# Designing a minibinder for an Rrf2 family regulator

The target is an Rrf2 family transcriptional regulator from Desulfovibrionaceae.

Target sequence: MKLSARTRYAVRILVKLGRHGTDSPLKTTSLSESSGVSVQFIEQILRPLKKAGLITSMRGAAGGHMLAQKPDSISVGDVIRIMEGHVGLTACCDKKLADDCPRKEFCTTRSVWMKASQVLENELNSISLQDIIDGKVHPLE

Starting binder: SEVRKYLAEMAAATDPDEMLDALVDAREYLRENGDAGSVTEEDIRRMYELAGDNPVLLADIAFMVKYVRENQ

Predicted structure:
């Protein structure tokens, strides 16, 4: 599985919003400057996050964006699913995409990828944005 | 140069979102490796050629060019 730049930045943006808190919104331009990508790229990320109810946006001079849910209720798995449509090693692991696999009925190794993808998804679902904010996520070395 | 690998990904992309991902990945590579100095004017011209008149790609190329010039 290769995560898109949009997905990686979605996690970064949500962590920034979580660290900032809900006392005031963060502007799109501030997110752009701190993330090192264009406002247009930031807005492509914010759209699906807003549609999914993870952020709320306010208009006007004092406007911007903030989390609409607590950071401990949003998992990395949730964000990946919103941005990519699925969590898994192959298209065969997404129920929606699995029906498009031309070798579906004859693929003898599909169960391996589905099992591994379930483990991956379970792990990503266990990591909240709050865990990242608190510095609790470490490699197993 | 590793920048040219990302340019090849942009050229092979089937839609603007894949091109944008490759462009942002190139910037991440340059930042992580301190390699802004390896980007040539030909590389920049190629990025603009691949973007055409797509406003999102053009905005991120401009942002990339600013980064490159500030870190050479």
């Amino acid at each position: 599985m290769k995560l898109s730049a949009r997905t990686r930045y979605a996690v970064r943006i949500l962590v920034k919003l979580g660290r900032h808190g809900t006392d005031s919104p963060l502007k799109t331009t501030s997110l752009s400057e701190s993330s090192g990508v264009s406002v247009q790229f930031i807005e492509q990320i914010l759209r699906p996050l807003k549609k999914a109810g993870l952020i709320t946006s306010m208009r006007g001079a004092a406007g911007g964006h903030m989390l609409a849910q607590k950071p401990d209720s949003i998992s990395v798995g949730d964000v990946i699913r919103i941005m990519e449509g699925h969590v898994g090693l192959t298209a065969c692991c997404d129920k929606k995409l699995a029906d498009d696999c031309p070798r579906k009925e004859f693929c003898t190794t599909r169960s391996v990828w589905m099992k591994a993808s379930q483990v991956l998804e379970n792990e990503l679902n266990s990591i909240s944005l709050q865990d990242i904010i608190d510095g609790k996520v470490h490699p197993l070395e | 140069s590793e920048v040219r690998k990302y340019l090849a990904e942009m050229a092979a992309a089937t839609d603007p979102d894949e091109m944008l991902d490759a462009l942002v990945d190139a910037r991440e590579y340059l930042r992580e490796n301190g390699d802004a100095g390896s980007v040539t004017e030909e590389d920049i011209r190629r990025m603009y050629e691949l973007a055409g008149d797509n406003p999102v790609l053009l905005a991120d190329i401009a942002f990339m060019v600013k980064y490159v010039r500030e870190n050479q």

All structures and effects on binding here are computed predictions, not measured results.

## Trial 1

Problem: Binder Arg31 grazes target Ser35 and Gly36. Should we worry that swapping arginine 31 to glutamine might wreck binding?

Solution: No, predicted binding is about the same, and the starting design remains the running best. Gln31 makes no lasting contact, suggesting that Arg31 contributes little at this stage.

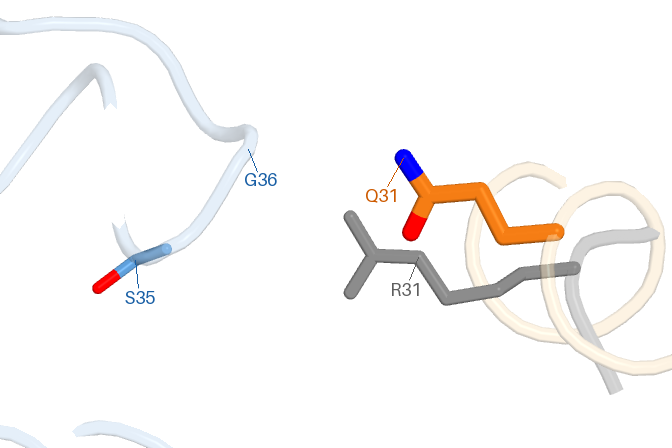
Arginine 31 (gray) to glutamine (orange), with target Ser35 and Gly36 (blue). Here and below, any dashes link polar atoms that lie close in one sampled model; some don't hold up in repeat predictions, and the text doesn't count them.

## Trial 2

Problem: Binder Val24 rests against target Ala5, Tyr9, Val37 and Phe41, while binder Asp60 hydrogen-bonds to target Ser38. Does valine 24 to arginine plus aspartate 60 to glutamate make the binder stickier?

Solution: No, it is predicted to be far less sticky. No reliable bound arrangement emerges. Burying a charge among nonpolar groups may be costly, but either swap could be responsible.

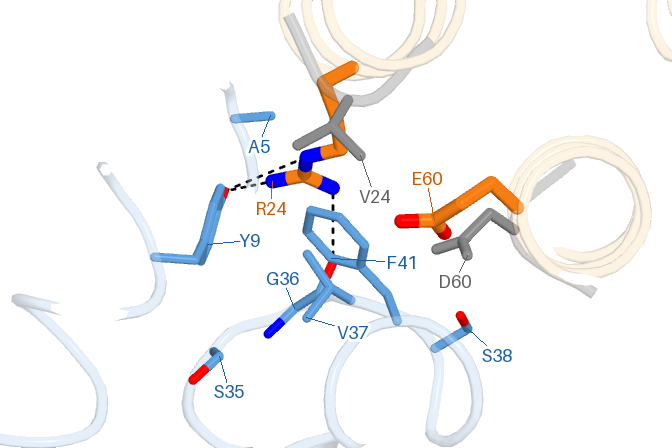
Valine 24 to arginine and aspartate 60 to glutamate, with target Tyr9, Ser38 and Phe41.

## Trial 3

Problem: Binder Arg27 touches target Gly36 and hydrogen-bonds to its backbone. Tag arginine 27 to leucine as better, worse or a tie.

Solution: Better, by prediction, and it becomes the running best. Leu27 only brushes target Gly36 and Val37, but binder Arg31 takes over the Gly36 contacts. That may outweigh the hydrogen bonds lost to target Ala5 and Tyr9.

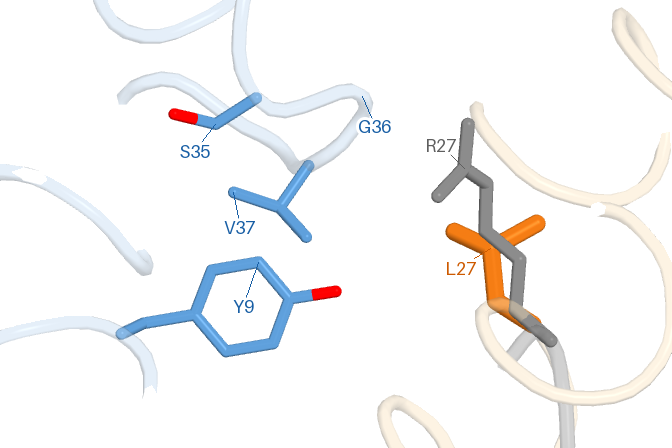
Arginine 27 to leucine, with target Gly36 and Val37.

## Trial 4

Problem: Binder Ala59 sits against target Gln40. What happens to binding with alanine 59 to serine?

Solution: Predicted binding gets weaker. Ser59 still touches Gln40, so the contacts do not explain the loss.

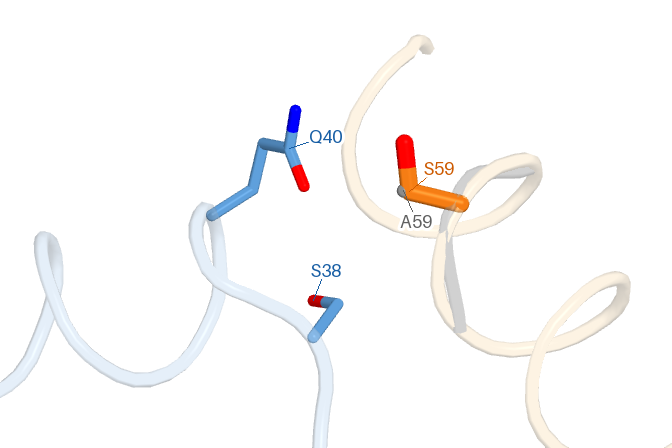
Alanine 59 to serine, with target Ser38 and Gln40.

## Trial 5

Problem: Binder Phe63 covers the target loop of Gly36, Val37 and Ser38. Does phenylalanine 63 to methionine weaken the interaction?

Solution: No, the modelled interaction is essentially unaffected, and Phe63 stays. Methionine covers the same residues, so an aromatic ring seems unnecessary.

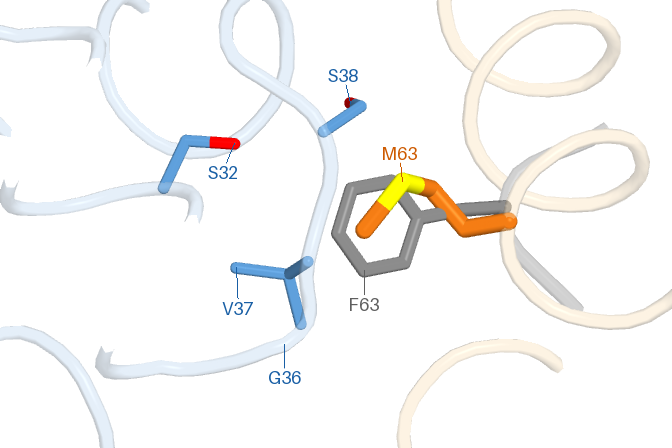
Phenylalanine 63 to methionine, with target Gly36, Val37 and Ser38.

## Trial 6

Problem: Binder Asp21 touches target Ser4 and Ala5 and forms a salt bridge with Arg6; binder Pro55 has no stable contact. Should we fear for binding with aspartate 21 to glutamate plus proline 55 to lysine?

Solution: No, binding is predicted to improve, and both swaps enter the running best. Glu21 keeps those contacts and adds hydrogen bonds to the Ala5 and Arg6 backbone, while binder Glu28 regains its bond to target Tyr9. Glutamate's longer reach may help, though Lys55, still without a stable contact, could contribute indirectly.

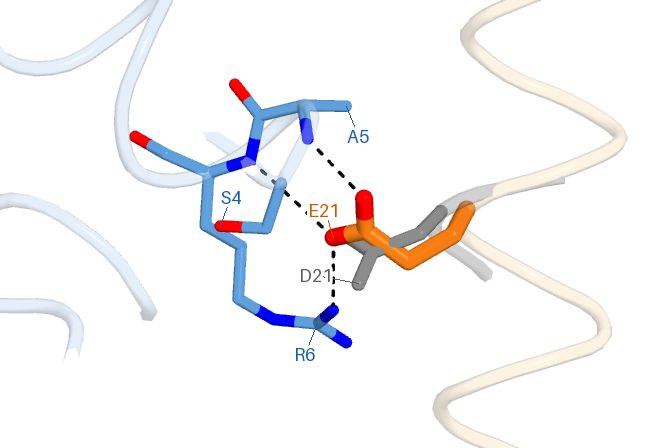
Aspartate 21 to glutamate, with target Ser4, Ala5 and Arg6.

## Trial 7

Problem: Binder Glu28 forms salt bridges with target Arg8 and Arg12 and hydrogen-bonds to Tyr9; binder Ala59 now skims target Ser38 and Gln40. Does glutamate 28 to isoleucine plus alanine 59 to serine make the binder stickier?

Solution: No, it is expected to be much less sticky. Its placement becomes uncertain. Ser59 is already unfavorable alone, and removing the arginines' acidic partner probably adds to the damage.

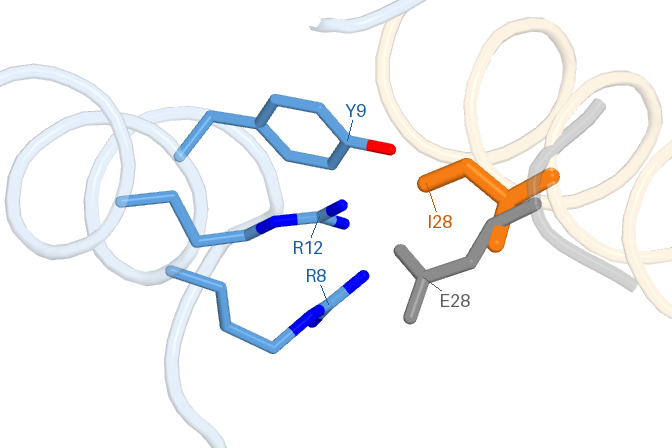
Glutamate 28 to isoleucine, with target Arg8, Tyr9 and Arg12.

## Trial 8

Problem: Binder Val56 touches target Gln40, and binder Asp60 hydrogen-bonds to the side chain and backbone of target Ser38. Tag valine 56 to phenylalanine plus aspartate 60 to tyrosine: better, worse or tie?

Solution: Far worse in the prediction. The complex is too uncertain to read contacts from. Two large rings may crowd the interface, but their effects cannot be separated.

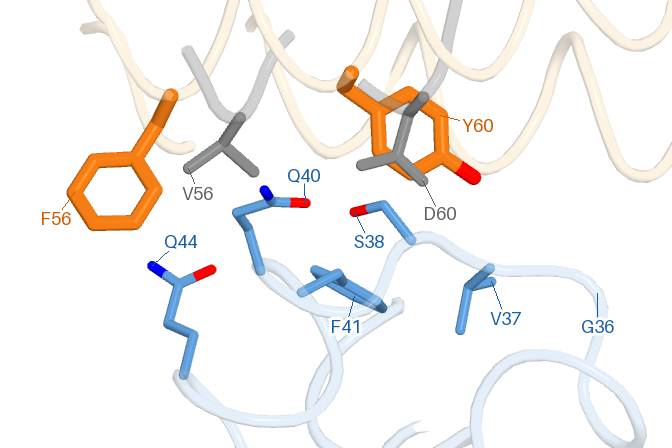
Valine 56 to phenylalanine and aspartate 60 to tyrosine, with target Ser38, Gln40 and Phe41.

## Trial 9

Problem: Binder Leu20 leans on target Phe41. What happens if we go with leucine 20 to alanine?

Solution: Computed binding gets much weaker. Ala20 loses the contact, and binder Asp60 loses its bond to the target Ser38 backbone. Leucine's nonpolar bulk probably helps seat the wider interface.

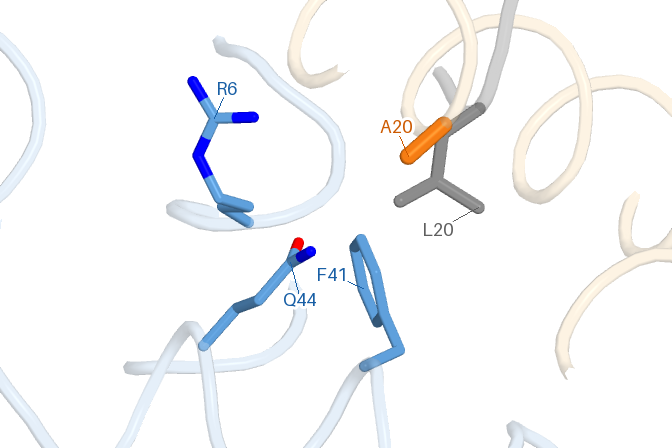
Leucine 20 to alanine, with target Arg6, Phe41 and Gln44.

## Trial 10

Problem: Binder Val56 lies against target Gln40. Does valine 56 to glutamate weaken the interaction?

Solution: Yes, the predicted interaction weakens greatly. Glu56 gains a hydrogen bond to target Gln44, but binder Asp60 loses its packing and backbone bond with target Ser38. A second acid one helical turn away may disturb Asp60.

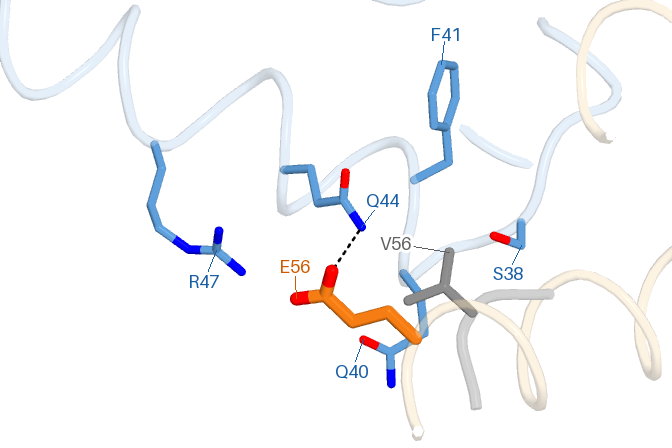
Valine 56 to glutamate, with target Ser38, Gln40 and Gln44.

## Trial 11

Problem: Binder Glu21 holds target Ser4, Ala5 and Arg6, and binder Val56 meets target Gln40. Should we worry about glutamate 21 to lysine plus valine 56 to leucine?

Solution: Yes, binding is predicted to worsen sharply. Lys21 loses the salt bridge and backbone bonds and sits near target Arg8, while Leu56 touches target Gln40, Phe41 and Gln44. Repulsion between positive charges is a plausible cause, although neither swap is tested alone.

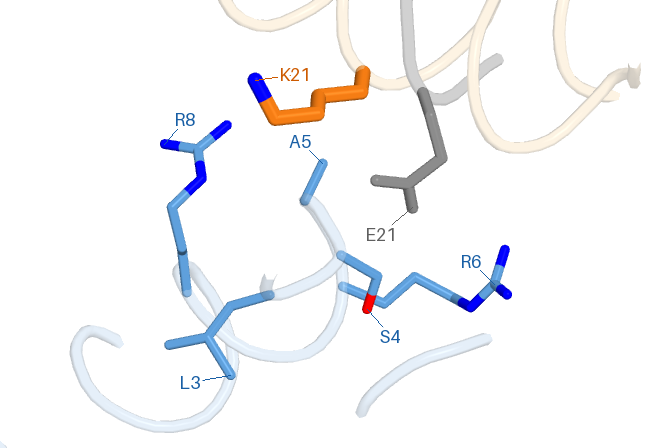
Glutamate 21 to lysine, with target Ala5, Arg6 and Arg8.

## Trial 12

Problem: Binder Asp25 forms salt bridges with target Lys2 and Arg8. Does aspartate 25 to serine make the binder stickier?

Solution: No, it is modelled as less sticky. Ser25 only grazes target Ala5 and Arg8, and binder Glu21 loses its backbone bond to target Arg6. Serine may be too short to engage this basic patch.

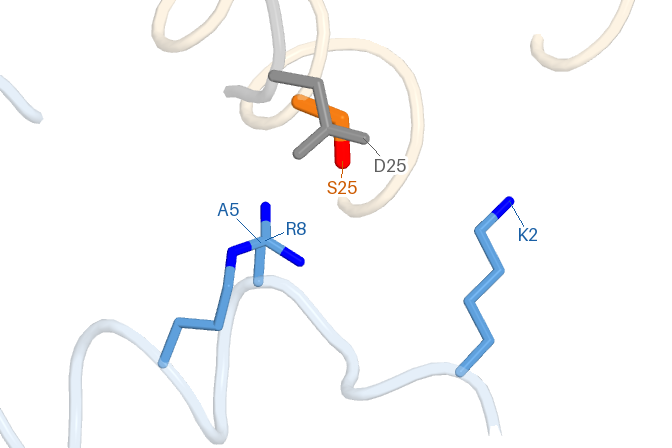
Aspartate 25 to serine, with target Lys2, Ala5 and Arg8.

## Trial 13

Problem: Binder Val24 nestles among target Ala5, Tyr9 and Phe41. Is valine 24 to threonine better, worse or a tie?

Solution: Far worse, by prediction. No dependable complex emerges. Threonine closely matches valine's shape, so the likely cost is a hydroxyl in nonpolar surroundings.

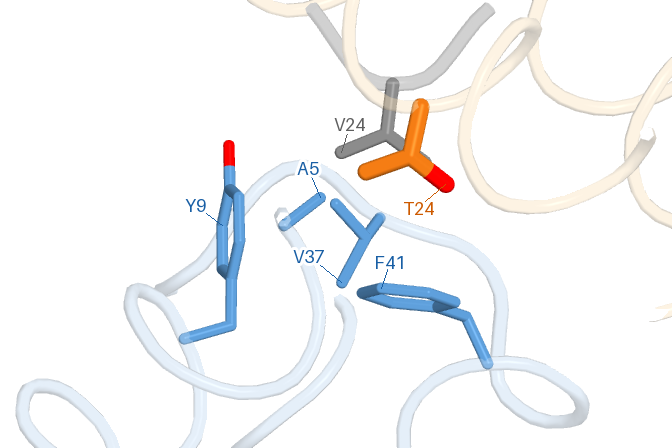
Valine 24 to threonine, with target Ala5, Tyr9 and Phe41.

## Trial 14

Problem: Binder Phe63 spans target Gly36, Val37 and Ser38. What happens to binding with phenylalanine 63 to valine?

Solution: Predicted binding improves, making this the running best. Val63 keeps Val37 and Ser38. Binder Val56 and Ala59 gain packing against target Gln44 and Gln40, respectively, though binder Glu28 loses its bond to target Tyr9. A compact side chain may let this helix settle closer.

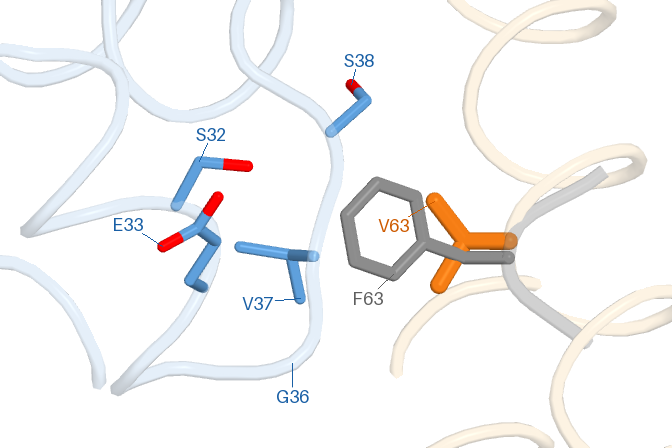
Phenylalanine 63 to valine, with target Gly36, Val37 and Ser38.

## Trial 15

Problem: Binder Val56 now contacts target Gln40 and Gln44. Does valine 56 to threonine weaken the interaction?

Solution: No, the computed interaction is essentially unchanged, and Val56 stays. Thr56 touches target Gln40 and Phe41 and hydrogen-bonds to Gln44. Its uncharged hydroxyl is probably tolerated because it finds a partner.

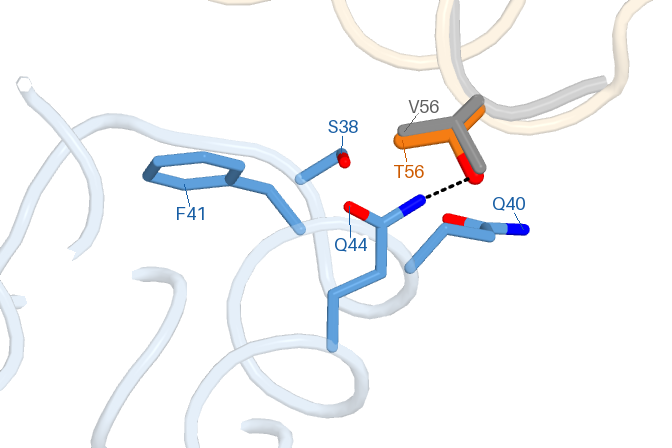
Valine 56 to threonine, with target Gln40, Phe41 and Gln44.

## Trial 16

Problem: Binder Val24 still contacts target Ala5, Tyr9 and Phe41. Should we worry that valine 24 to methionine might wreck binding?

Solution: No, it is predicted to leave binding about the same, and Val24 stays. Met24 trades target Tyr9 for Val37, while binder Arg31 loses hydrogen bonds to target Tyr9 and Ser35. Nonpolar character seems to matter more here than exact shape.

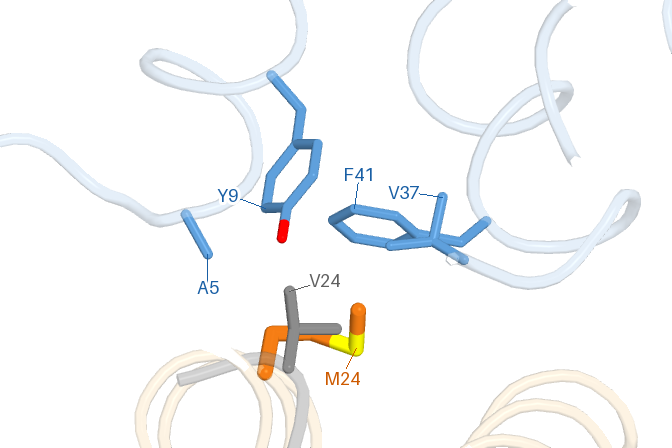
Valine 24 to methionine, with target Ala5, Tyr9, Val37 and Phe41.

## Trial 17

Problem: Binder Asp25 pairs with target Lys2 and Arg8. Does aspartate 25 to asparagine make the binder stickier?

Solution: No, it is predicted to be about equally sticky, and Asp25 stays. The salt bridges disappear, as does binder Glu21's bridge to target Arg6, but Asn25 hydrogen-bonds to Arg8. That bond, which serine lacks, may be enough.

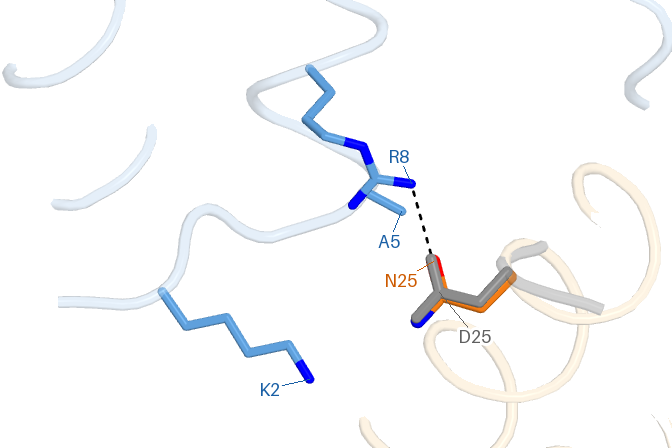
Aspartate 25 to asparagine, with target Lys2, Ala5 and Arg8.

## Trial 18

Problem: Binder Asp25 bridges target Lys2 and Arg8, and binder Asp60 hydrogen-bonds to target Ser38. Tag aspartate 25 to glutamate plus aspartate 60 to isoleucine as better, worse or a tie.

Solution: Far worse in the prediction. The binder has no trustworthy placement. Isoleucine's side chain cannot hydrogen-bond to Ser38, a likely cost, though Glu25 may share the blame.

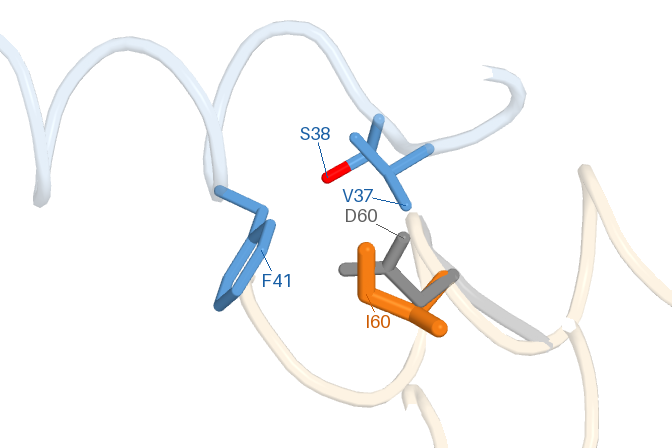
Aspartate 60 to isoleucine, overlaid on the earlier design's pose, with target Val37, Ser38 and Phe41.

## What this target wants from a binder

The overall best comes from trial 14 and is predicted to bind far better than the start. It carries aspartate 21 to glutamate, arginine 27 to leucine, proline 55 to lysine and phenylalanine 63 to valine.

Final binder: SEVRKYLAEMAAATDPDEMLEALVDALEYLRENGDAGSVTEEDIRRMYELAGDNKVLLADIAVMVKYVRENQ

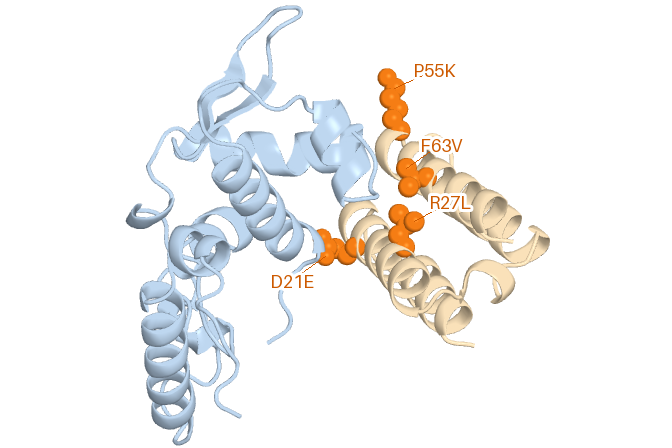
The final complex, with the target pale blue, the binder pale orange and the changed side chains as orange spheres.

On the binder's second helix, the predictions favor nonpolar Leu20 and Val24 against target Phe41, with methionine tolerated at 24. Beside them, binder Glu21, Asp25 and Glu28 meet the target's basic Lys2, Arg6, Arg8 and Arg12, although asparagine also serves at 25. Leucine is preferred to arginine at binder position 27, with Arg31 holding the target backbone at Ser35 and Gly36.

On the binder's fourth helix, they favor compact side chains: valine or threonine at 56, alanine at 59 and valine at 63. Binder Asp60 appears worth keeping for its bonds to target Ser38, though it is only ever replaced alongside another swap.

The predictions argue against shrinking binder position 20 to alanine, adding polarity at 24, using serine at 25 or 59, or placing an acid at 56. Less certainly, they also disfavor a positive charge at 21 and losing the acid at 28.